Mutations in a helical minibinder against a cold-shock protein

A lone tryptophan stood out on the strands of the target, a cold-shock protein from Streptomycetaceae. With neighbouring phenylalanines and a histidine, it formed an aromatic face bordered by loops rich in charged residues.

Target sequence: MSYDNKAEGQVKWFNSEKGFGFIAQDSEPDKPLPDVFVHYSAIIVEPGKYRELVDGQRVRFLITRGQKGLQAEEVEPLSKPVQGAHHRH

Starting binder, 79 residues: PSEEVVREGRRMARLLRRDFSDRDLEEQIRELKEYKRELRRQRRRARREPREQISALILFVSTMISVFEEELRRRRRRQ

Predicted complex (target, then binder):
Amino acid sequence: MSYDNKAEGQVKWFNSEKGFGFIAQDSEPDKPLPDVFVHYSAIIVEPGKYRELVDGQRVRFLITRGQKGLQAEEVEPLSKPVQGAHHRH
Amino acid sequence: PSEEVVREGRRMARLLRRDFSDRDLEEQIRELKEYKRELRRQRRRARREPREQISALILFVSTMISVFEEELRRRRRRQ
């Protein structure tokens, strides 16, 4: 098992109808990291659940090396969004 | 390299567009252009290394937009 670029962050936005979105990576203020693209097929879900994310949701994911850290793989939802979770518009 | 970024952006956009209606394409082009404007603002304020990373993301998003625009034009020719 390879752990290239294992990361955590929060979903910046995800359009469940269109099946993609972007994740804001956790970073230090003096070392910001770029947003990372997520396709719905990369989302790990329980059987019978939609492969979707909600804005603000905490996630863990792998970043593929050959894409300069632009695309997430094996996106694992970690928890419900914090108090005051946002709904899609 | 920039060739790799373009290749991946094209690949992802082509995968996504399979299930998109014309309305989906128009909406995604609009949303991605708005997101790209935000990225440009962030890049102007960024230091050198984050600035290069943001530039790669802008290229990725721009490539997706181009694929969606080309597909929409193709569909309109076939109608």
């Amino acid at each position: 098992m390879s752990y290239d670029n294992k990361a955590e962050g929060q979903v910046k936005w995800f359009n469940s109808e269109k099946g993609f979105g972007f994740i804001a990576q956790d970073s230090e203020p003096d070392k910001p990291l770029p947003d990372v693209f997520v396709h719905y097929s990369a989302i790990i879900v329980e059987p019978g659940k939609y492969r979707e994310l909600v804005d603000g949701q905490r996630v863990r994911f792998l970043i593929t090396r050959g894409q300069k850290g632009l695309q997430a793989e094996e996106v694992e939802p970690l928890s419900k969004p914090v108090q005051g979770a946002h709904h899609r518009h | 390299p920039s060739e790799e970024v373009v290749r991946e952006g094209r690949r992802m956009a082509r995968l996504l567009r399979r299930d998109f209606s014309d309305r989906d394409l128009e909406e995604q082009i609009r949303e991605l252009k708005e997101y790209k404007r935000e990225l440009r603002r962030q890049r102007r304020r960024a230091r050198r290394e984050p600035r290069e990373q943001i530039s790669a993301l802008i290229l990725f998003v721009s490539t997706m937009i181009s694929v969606f625009e080309e597909e929409l034009r193709r569909r309109r020719r076939r109608q």

The binder laid three helices across target W13, F20, F22, F37 and H39. Both chains had an F20, so target residues are labelled as such throughout. Each trial mutated the template, meaning the best design so far. All structures and binding effects came from computation, and none was measured.

Trial 1. E4Q+E27Q neutralized two acids. E4, on helix 1, had grazed target G66 and Q67, while E27, on helix 2, had formed a salt bridge with target K18. The takeaway was that predicted binding held steady, and the template stayed. Neither glutamine kept a lasting contact, which suggested that the E27 salt bridge was worth little here, as is common for ion pairs exposed to water.

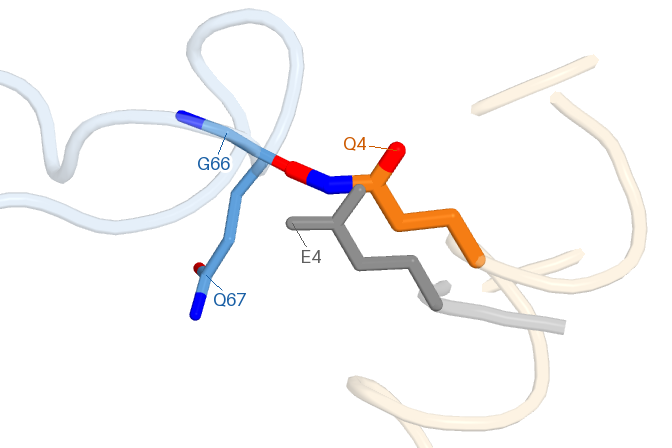
E4Q beside target G66 and Q67, with the old side chain in gray, the new one in orange and target residues in blue. Here and below, any dashes link polar atoms that lie close in one sampled model; some don't hold up in repeat predictions, and the text doesn't count them.

Trial 2. D24E+Q53F lengthened an acid on helix 2 that had paired with target K18, and put a ring on helix 3 where glutamine had rested against target P34. On evaluation, the pair hurt predicted binding and was dropped. The variant could not be placed reliably on the target, so no contacts explained the loss. A misaligned salt bridge and crowding near the proline were both possible.

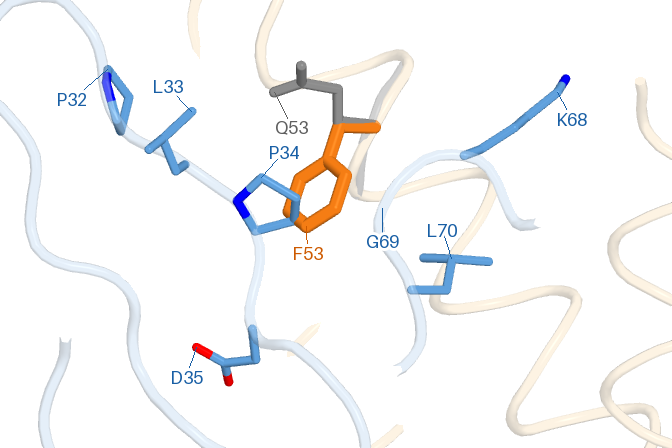
Q53F, overlaid on the template's pose, near target P32, L33, P34 and D35.

Trial 3. L16W+M64I changed two hydrophobic residues. L16, on helix 1, had nestled among target F20, F37 and H39, and M64, on helix 3, had touched target F37. The mutations seemed to diminish predicted affinity sharply, and the template stayed. No dependable pose emerged. Tryptophan may have been too large for the space between the rings, or branched isoleucine may have lacked methionine's reach.

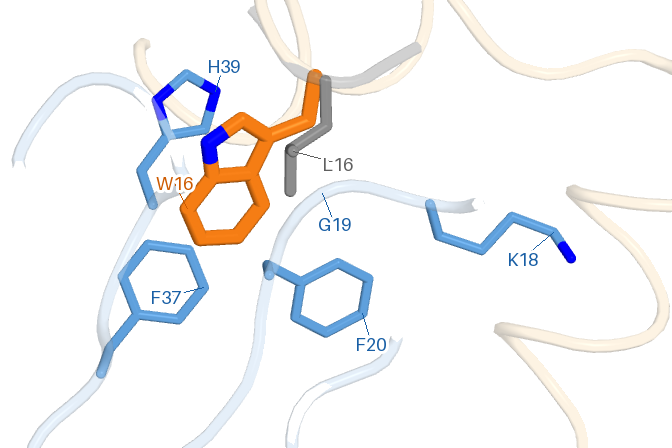
L16W, overlaid on the template's pose, among target F20, F37 and H39.

Trial 4. L16Q+P50F placed an amide at the same leucine site and replaced the helix 3 proline that had leaned on target P32. With these swapped in, the design ended up a much weaker binder in the prediction and was discarded. Its placement was uncertain. Burying a polar group against aromatic rings is generally costly, although the added bulk at position 50 could also have been responsible.

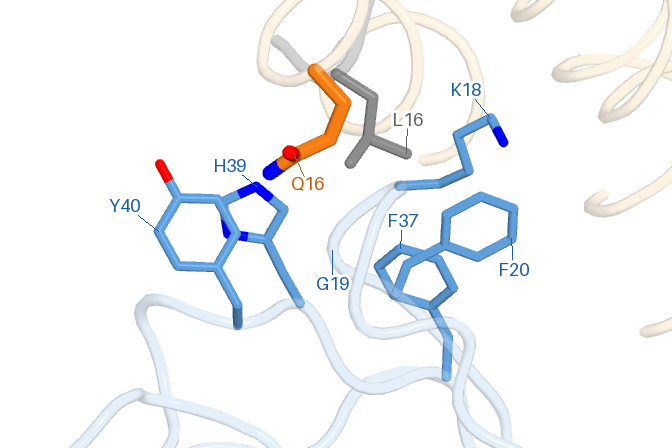
L16Q, superimposed on the template's pose, with target F20, F37, H39 and Y40.

Trial 5. F20W+F60V enlarged a binder loop residue that had lain against target K18 and shrank a helix 3 residue that had covered target F37 and L70. The upshot was that computed binding deteriorated severely, so the template was kept. There was no trustworthy pose to inspect. Valine plausibly left a hollow in the hydrophobic interface, but its effect could not be separated from that of the tryptophan.

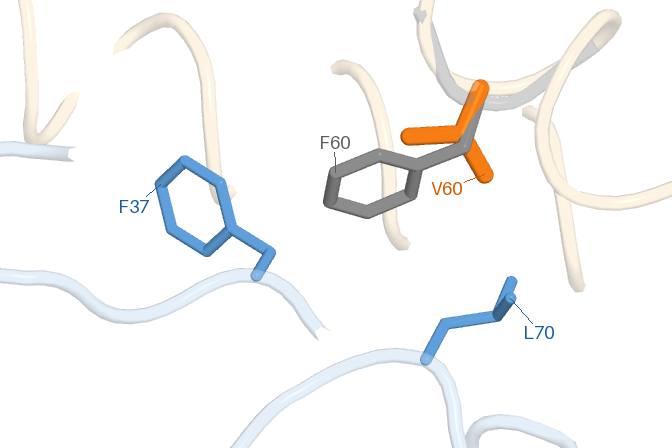
F60V, overlaid on the template's pose, facing target F37 and L70.

Trial 6. E31H+E38S removed two acids from helix 2. E31 had only brushed target N15, and E38 had formed a salt bridge with target K12. When evaluated, the pair helped predicted binding and became the template. H31 lay against target W13, while S38 made no stable contact. Elsewhere, E4 met target Q67, V61 met target F22 and M64 met target F20. Covering the tryptophan with another ring may have outweighed the lost salt bridge, though neither mutation was tested alone.

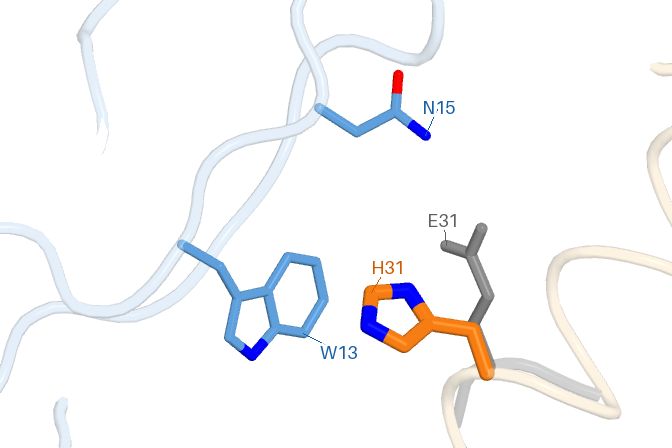
E31H beside target W13 and N15.

Trial 7. Q28S+P50G trimmed a helix 2 glutamine that had touched target K18 and F20, along with the proline next to target P32. The pair seemed to enhance modelled affinity and was carried forward. S28 still touched target F20, and G50 scarcely reached target P32. R11 gained a hydrogen bond to target Q71 and L16 gained contact with target F37, although M12 left target H39 and E27 approached the like charge of target E17. Smaller residues perhaps let the helices settle more comfortably on the strands.

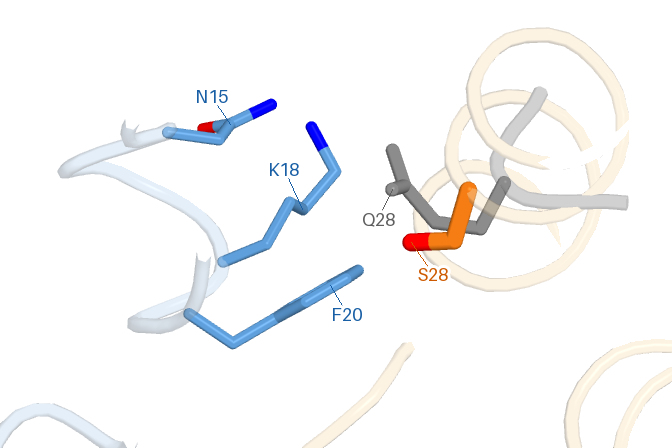
Q28S near target N15, K18 and F20.

Trial 8. M12I+Q53A replaced a helix 1 methionine lying against target F37 and Q71, and the glutamine that touched target P34 and hydrogen-bonded to the backbone of target P32. After the swap, the design was predicted to bind much like the template, which stayed. I12 still reached target F37 and A53 still reached target P34, while M64 lost target F37. The backbone hydrogen bond appeared dispensable.

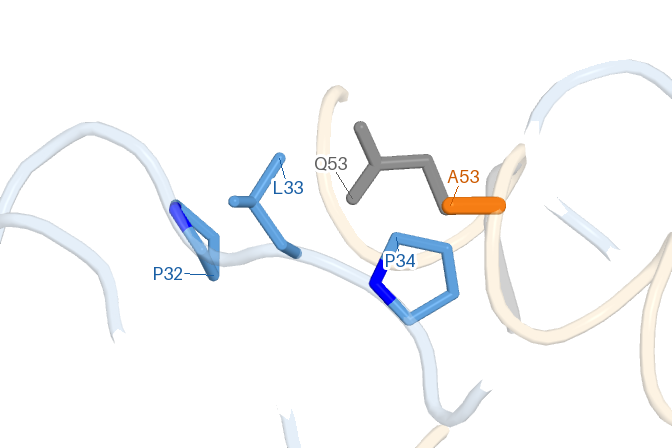
Q53A alongside target P32, L33 and P34.

Trial 9. D24R+L32N reversed the charge paired with target K18 and put an amide in place of a helix 2 leucine that had contacted target W13 and F20. The takeaway was a steep deterioration in predicted binding, and both were dropped. No reliable pose was found. Arginine could have repelled the lysine, and asparagine would have been a poor partner for the rings; either might have sufficed.

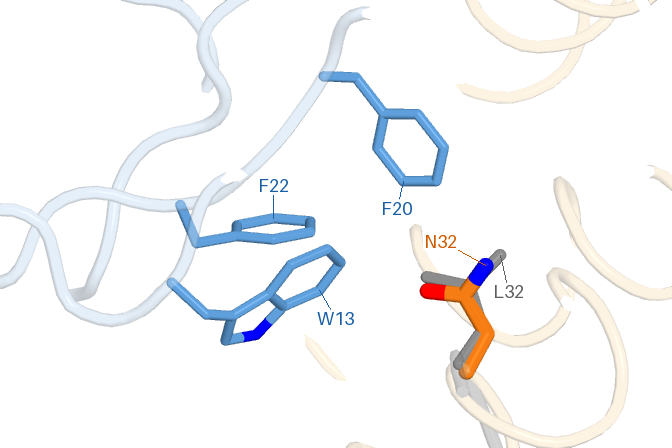
L32N, superimposed on the template's pose, with target W13, F20 and F22.

Trial 10. L32I+F60M kept both sites hydrophobic while changing their shapes. L32 had touched target W13 and F20, and F60 had spanned target F22, F37 and L70. In the computed evaluation the pair hurt binding badly, leaving the template unchanged. I32 retained only target F20, and M60 retained target F22 and L70 but missed target F37. Hydrophobicity alone was apparently insufficient: the branching at 32, the ring at 60, or both seemed to matter.

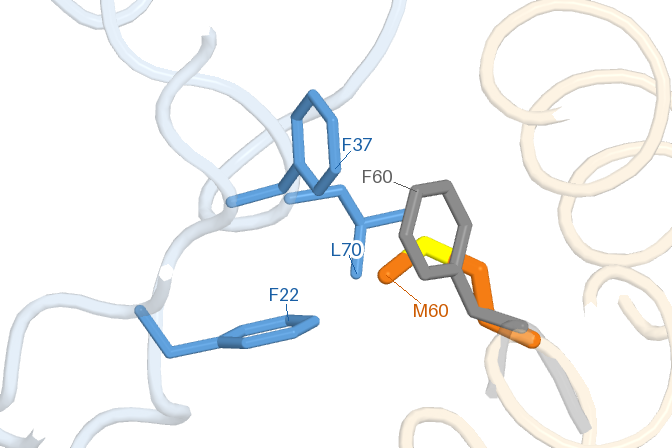
F60M against target F22, F37 and L70.

Trial 11. L15D+H31Q replaced a helix 1 leucine resting on target H39 and the histidine against target W13. Together they seemed to diminish predicted affinity greatly and were set aside. D15 made no persistent contact, whereas Q31 touched target W13 and hydrogen-bonded to target N15. Since glutamine remained engaged, the likelier cause was the exchange of leucine's nonpolar surface for a short, strongly hydrated acid.

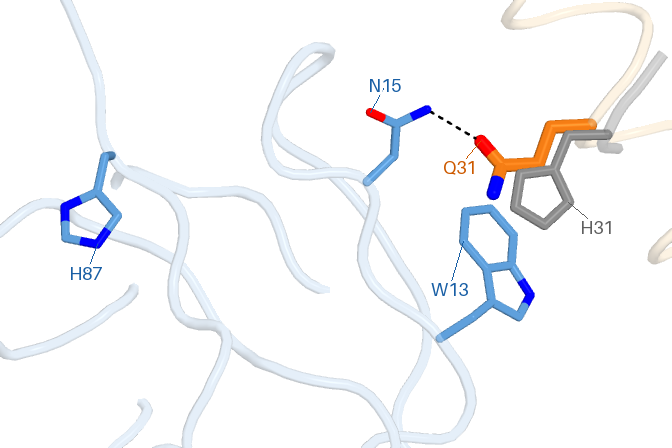
H31Q with target W13, N15 and H87.

Trial 12. G50A+F60W added a methyl group where glycine had skimmed target P32, and enlarged the ring seated among target F22, F37 and L70. With these in place, the design ended up a far weaker predicted binder, and the template stayed. Its pose was unresolved. Valine, methionine and tryptophan at position 60 had now all accompanied large losses, suggesting a close fit for phenylalanine, although each had come with another mutation.

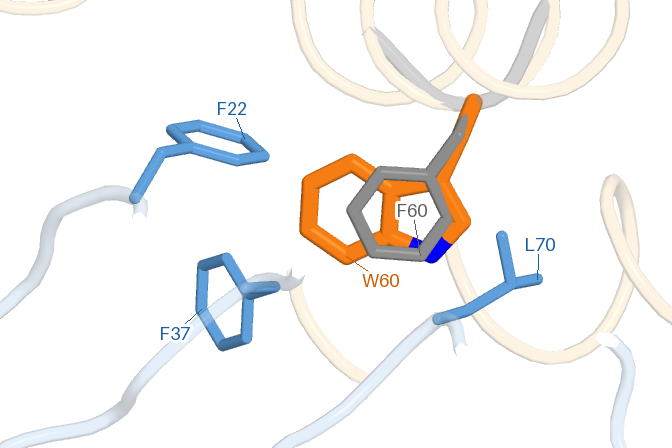
F60W, overlaid on the template's pose, among target F22, F37 and L70.

Trial 13. S28Q+H31E restored two starting residues, where serine had touched target F20 and histidine had touched target W13. The result was that modelled binding deteriorated heavily, so the reversal was not kept. Q28 again contacted target K18 and F20, while E31 hardly reached target N15. The hydrogen bonds from R11 to target Q71 and from Q53 to the target P32 backbone disappeared. This implied that E38S and P50G, both still present, could not sustain the earlier gains by themselves.

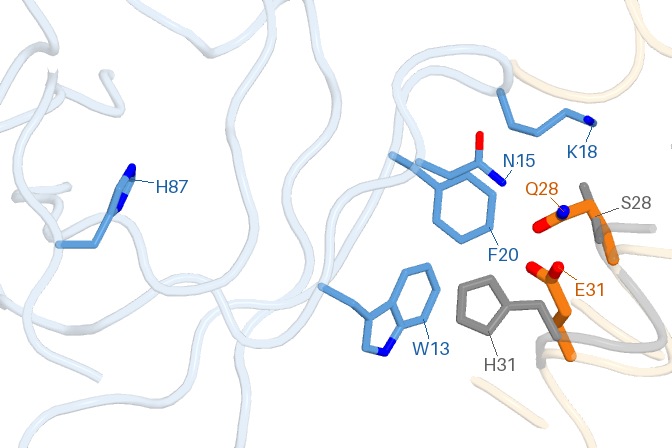
S28Q+H31E near target W13, N15, K18 and F20.

Trial 14. H31E+M64F again removed the histidine from target W13, this time also replacing the methionine against target F20 and F37. On evaluation, the pair neither helped nor hurt predicted binding, and the template remained. E31 hydrogen-bonded to target N15, F64 touched target F37, and D24 lost its salt bridge with target K18. Glutamate was thus tolerable at 31 with S28 present. That pointed to the larger residue at 28 as a liability in trial 13, unless F64 had compensated here.

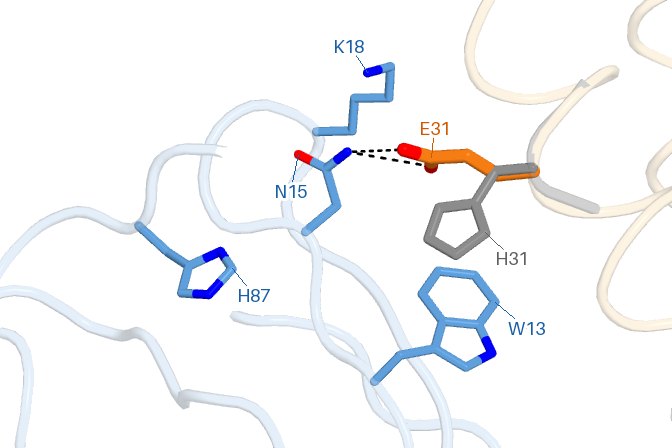
H31E beside target W13, N15 and K18.

Trial 15. M12A+H31Q cut back the methionine touching target F37 and Q71 and exchanged the histidine on target W13 for an amide. The combination seemed to enhance predicted affinity and became the template. A12 still touched target F37, and Q31 lay against target W13 while hydrogen-bonding to target N15, though L32 lost target W13. E4 now contacted target R65, and E8 formed a salt bridge with that arginine and a hydrogen bond to target T64. Alanine may have made room for helix 1 to engage this loop, but the credit belonged to the pair. The result also strengthened the case against L15D in trial 11.

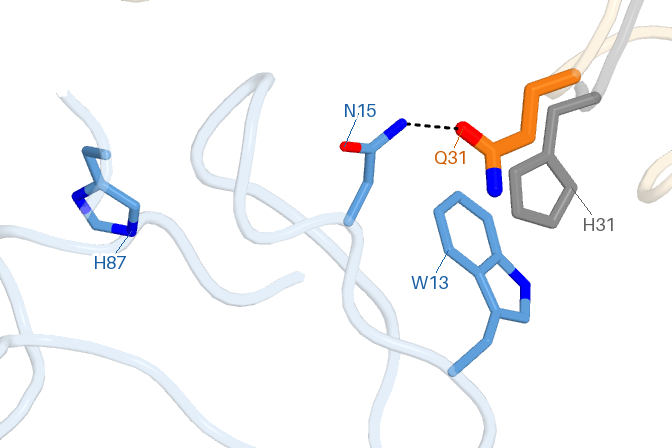
H31Q next to target W13, N15 and H87.

Trial 16. Q31I+Q53H replaced two hydrogen-bonding glutamines, the first at target W13 and N15, the second at target P34 and the backbone of target P32. With both swapped in, the design was expected to bind about as well as the template and was not adopted. I31 kept target W13 without the hydrogen bond. H53 preserved the backbone bond and touched both prolines. Nonpolar contact may have made up for the missing bond to target N15.

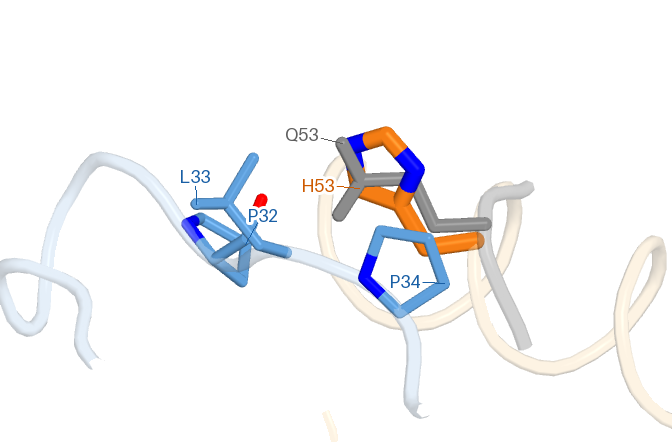
Q53H alongside target P32, L33 and P34.

Trial 17. F20L+V61A shrank the binder loop phenylalanine that had contacted target K18 and F20, and the helix 3 valine on target F22. The takeaway was that predicted binding deteriorated greatly, and the template stood. L20 reached only target K18, A61 had no steady partner, and the binder shifted. E8 moved onto target L70 and Y35 gained contacts with target D35, but the links from E4 to target R65 and from E8 to target T64 and R65 were lost. One or both larger side chains had probably braced the binder on the aromatic face.

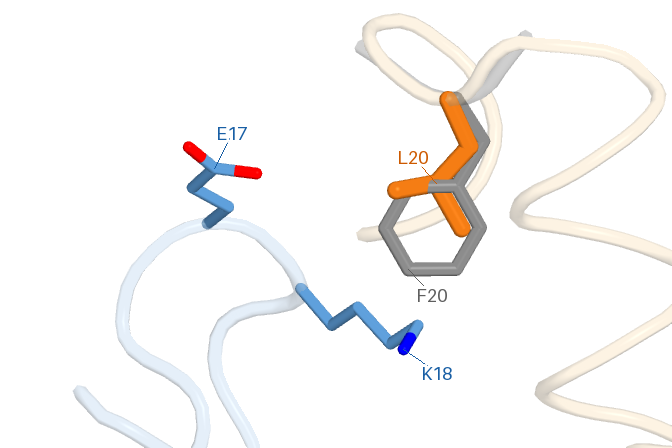
F20L near target E17 and K18, with the template overlaid on the variant's pose.

The best design was the template from trial 15, which carried M12A+Q28S+E31Q+E38S+P50G relative to the start. It was predicted to bind far better than the starting binder, and its interface was modelled with confidence.

Final binder: PSEEVVREGRRAARLLRRDFSDRDLEESIRQLKEYKRSLRRQRRRARREGREQISALILFVSTMISVFEEELRRRRRRQ

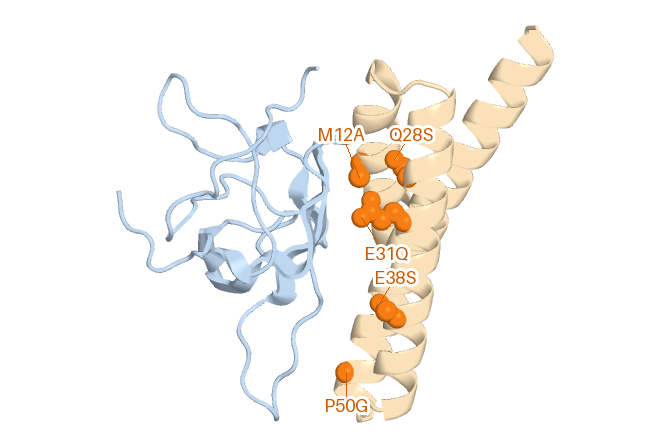
The whole final complex, with the target in pale blue, the binder in pale orange and side chains that differ from the start as orange spheres.

Overall, the predictions favored a closely fitted hydrophobic surface over the target's rings: L15 on target H39, L16 among target F20, F37 and H39, binder F20 and L32 on target F20, F60 across target F22, F37 and L70, and V61 on target F22. Every variant that altered one of these fared far worse, although mutations always came in pairs. Y35 covered target W13 and F22 and hydrogen-bonded to target D35, but was never varied.

Around that core, the predictions favored small residues at 12 and 28, and a side chain at 31 able to lie against target W13, with glutamine also reaching target N15. Acids at 4 and 8 complemented target R65, and D24 complemented target K18, whereas the salt bridges from positions 27 and 38 appeared expendable. Position 53 accepted glutamine, alanine or histidine. The predictions argued against polar replacements for the core leucines, tryptophans in the core, and shrinking or reshaping the side chains that already fitted the aromatic face.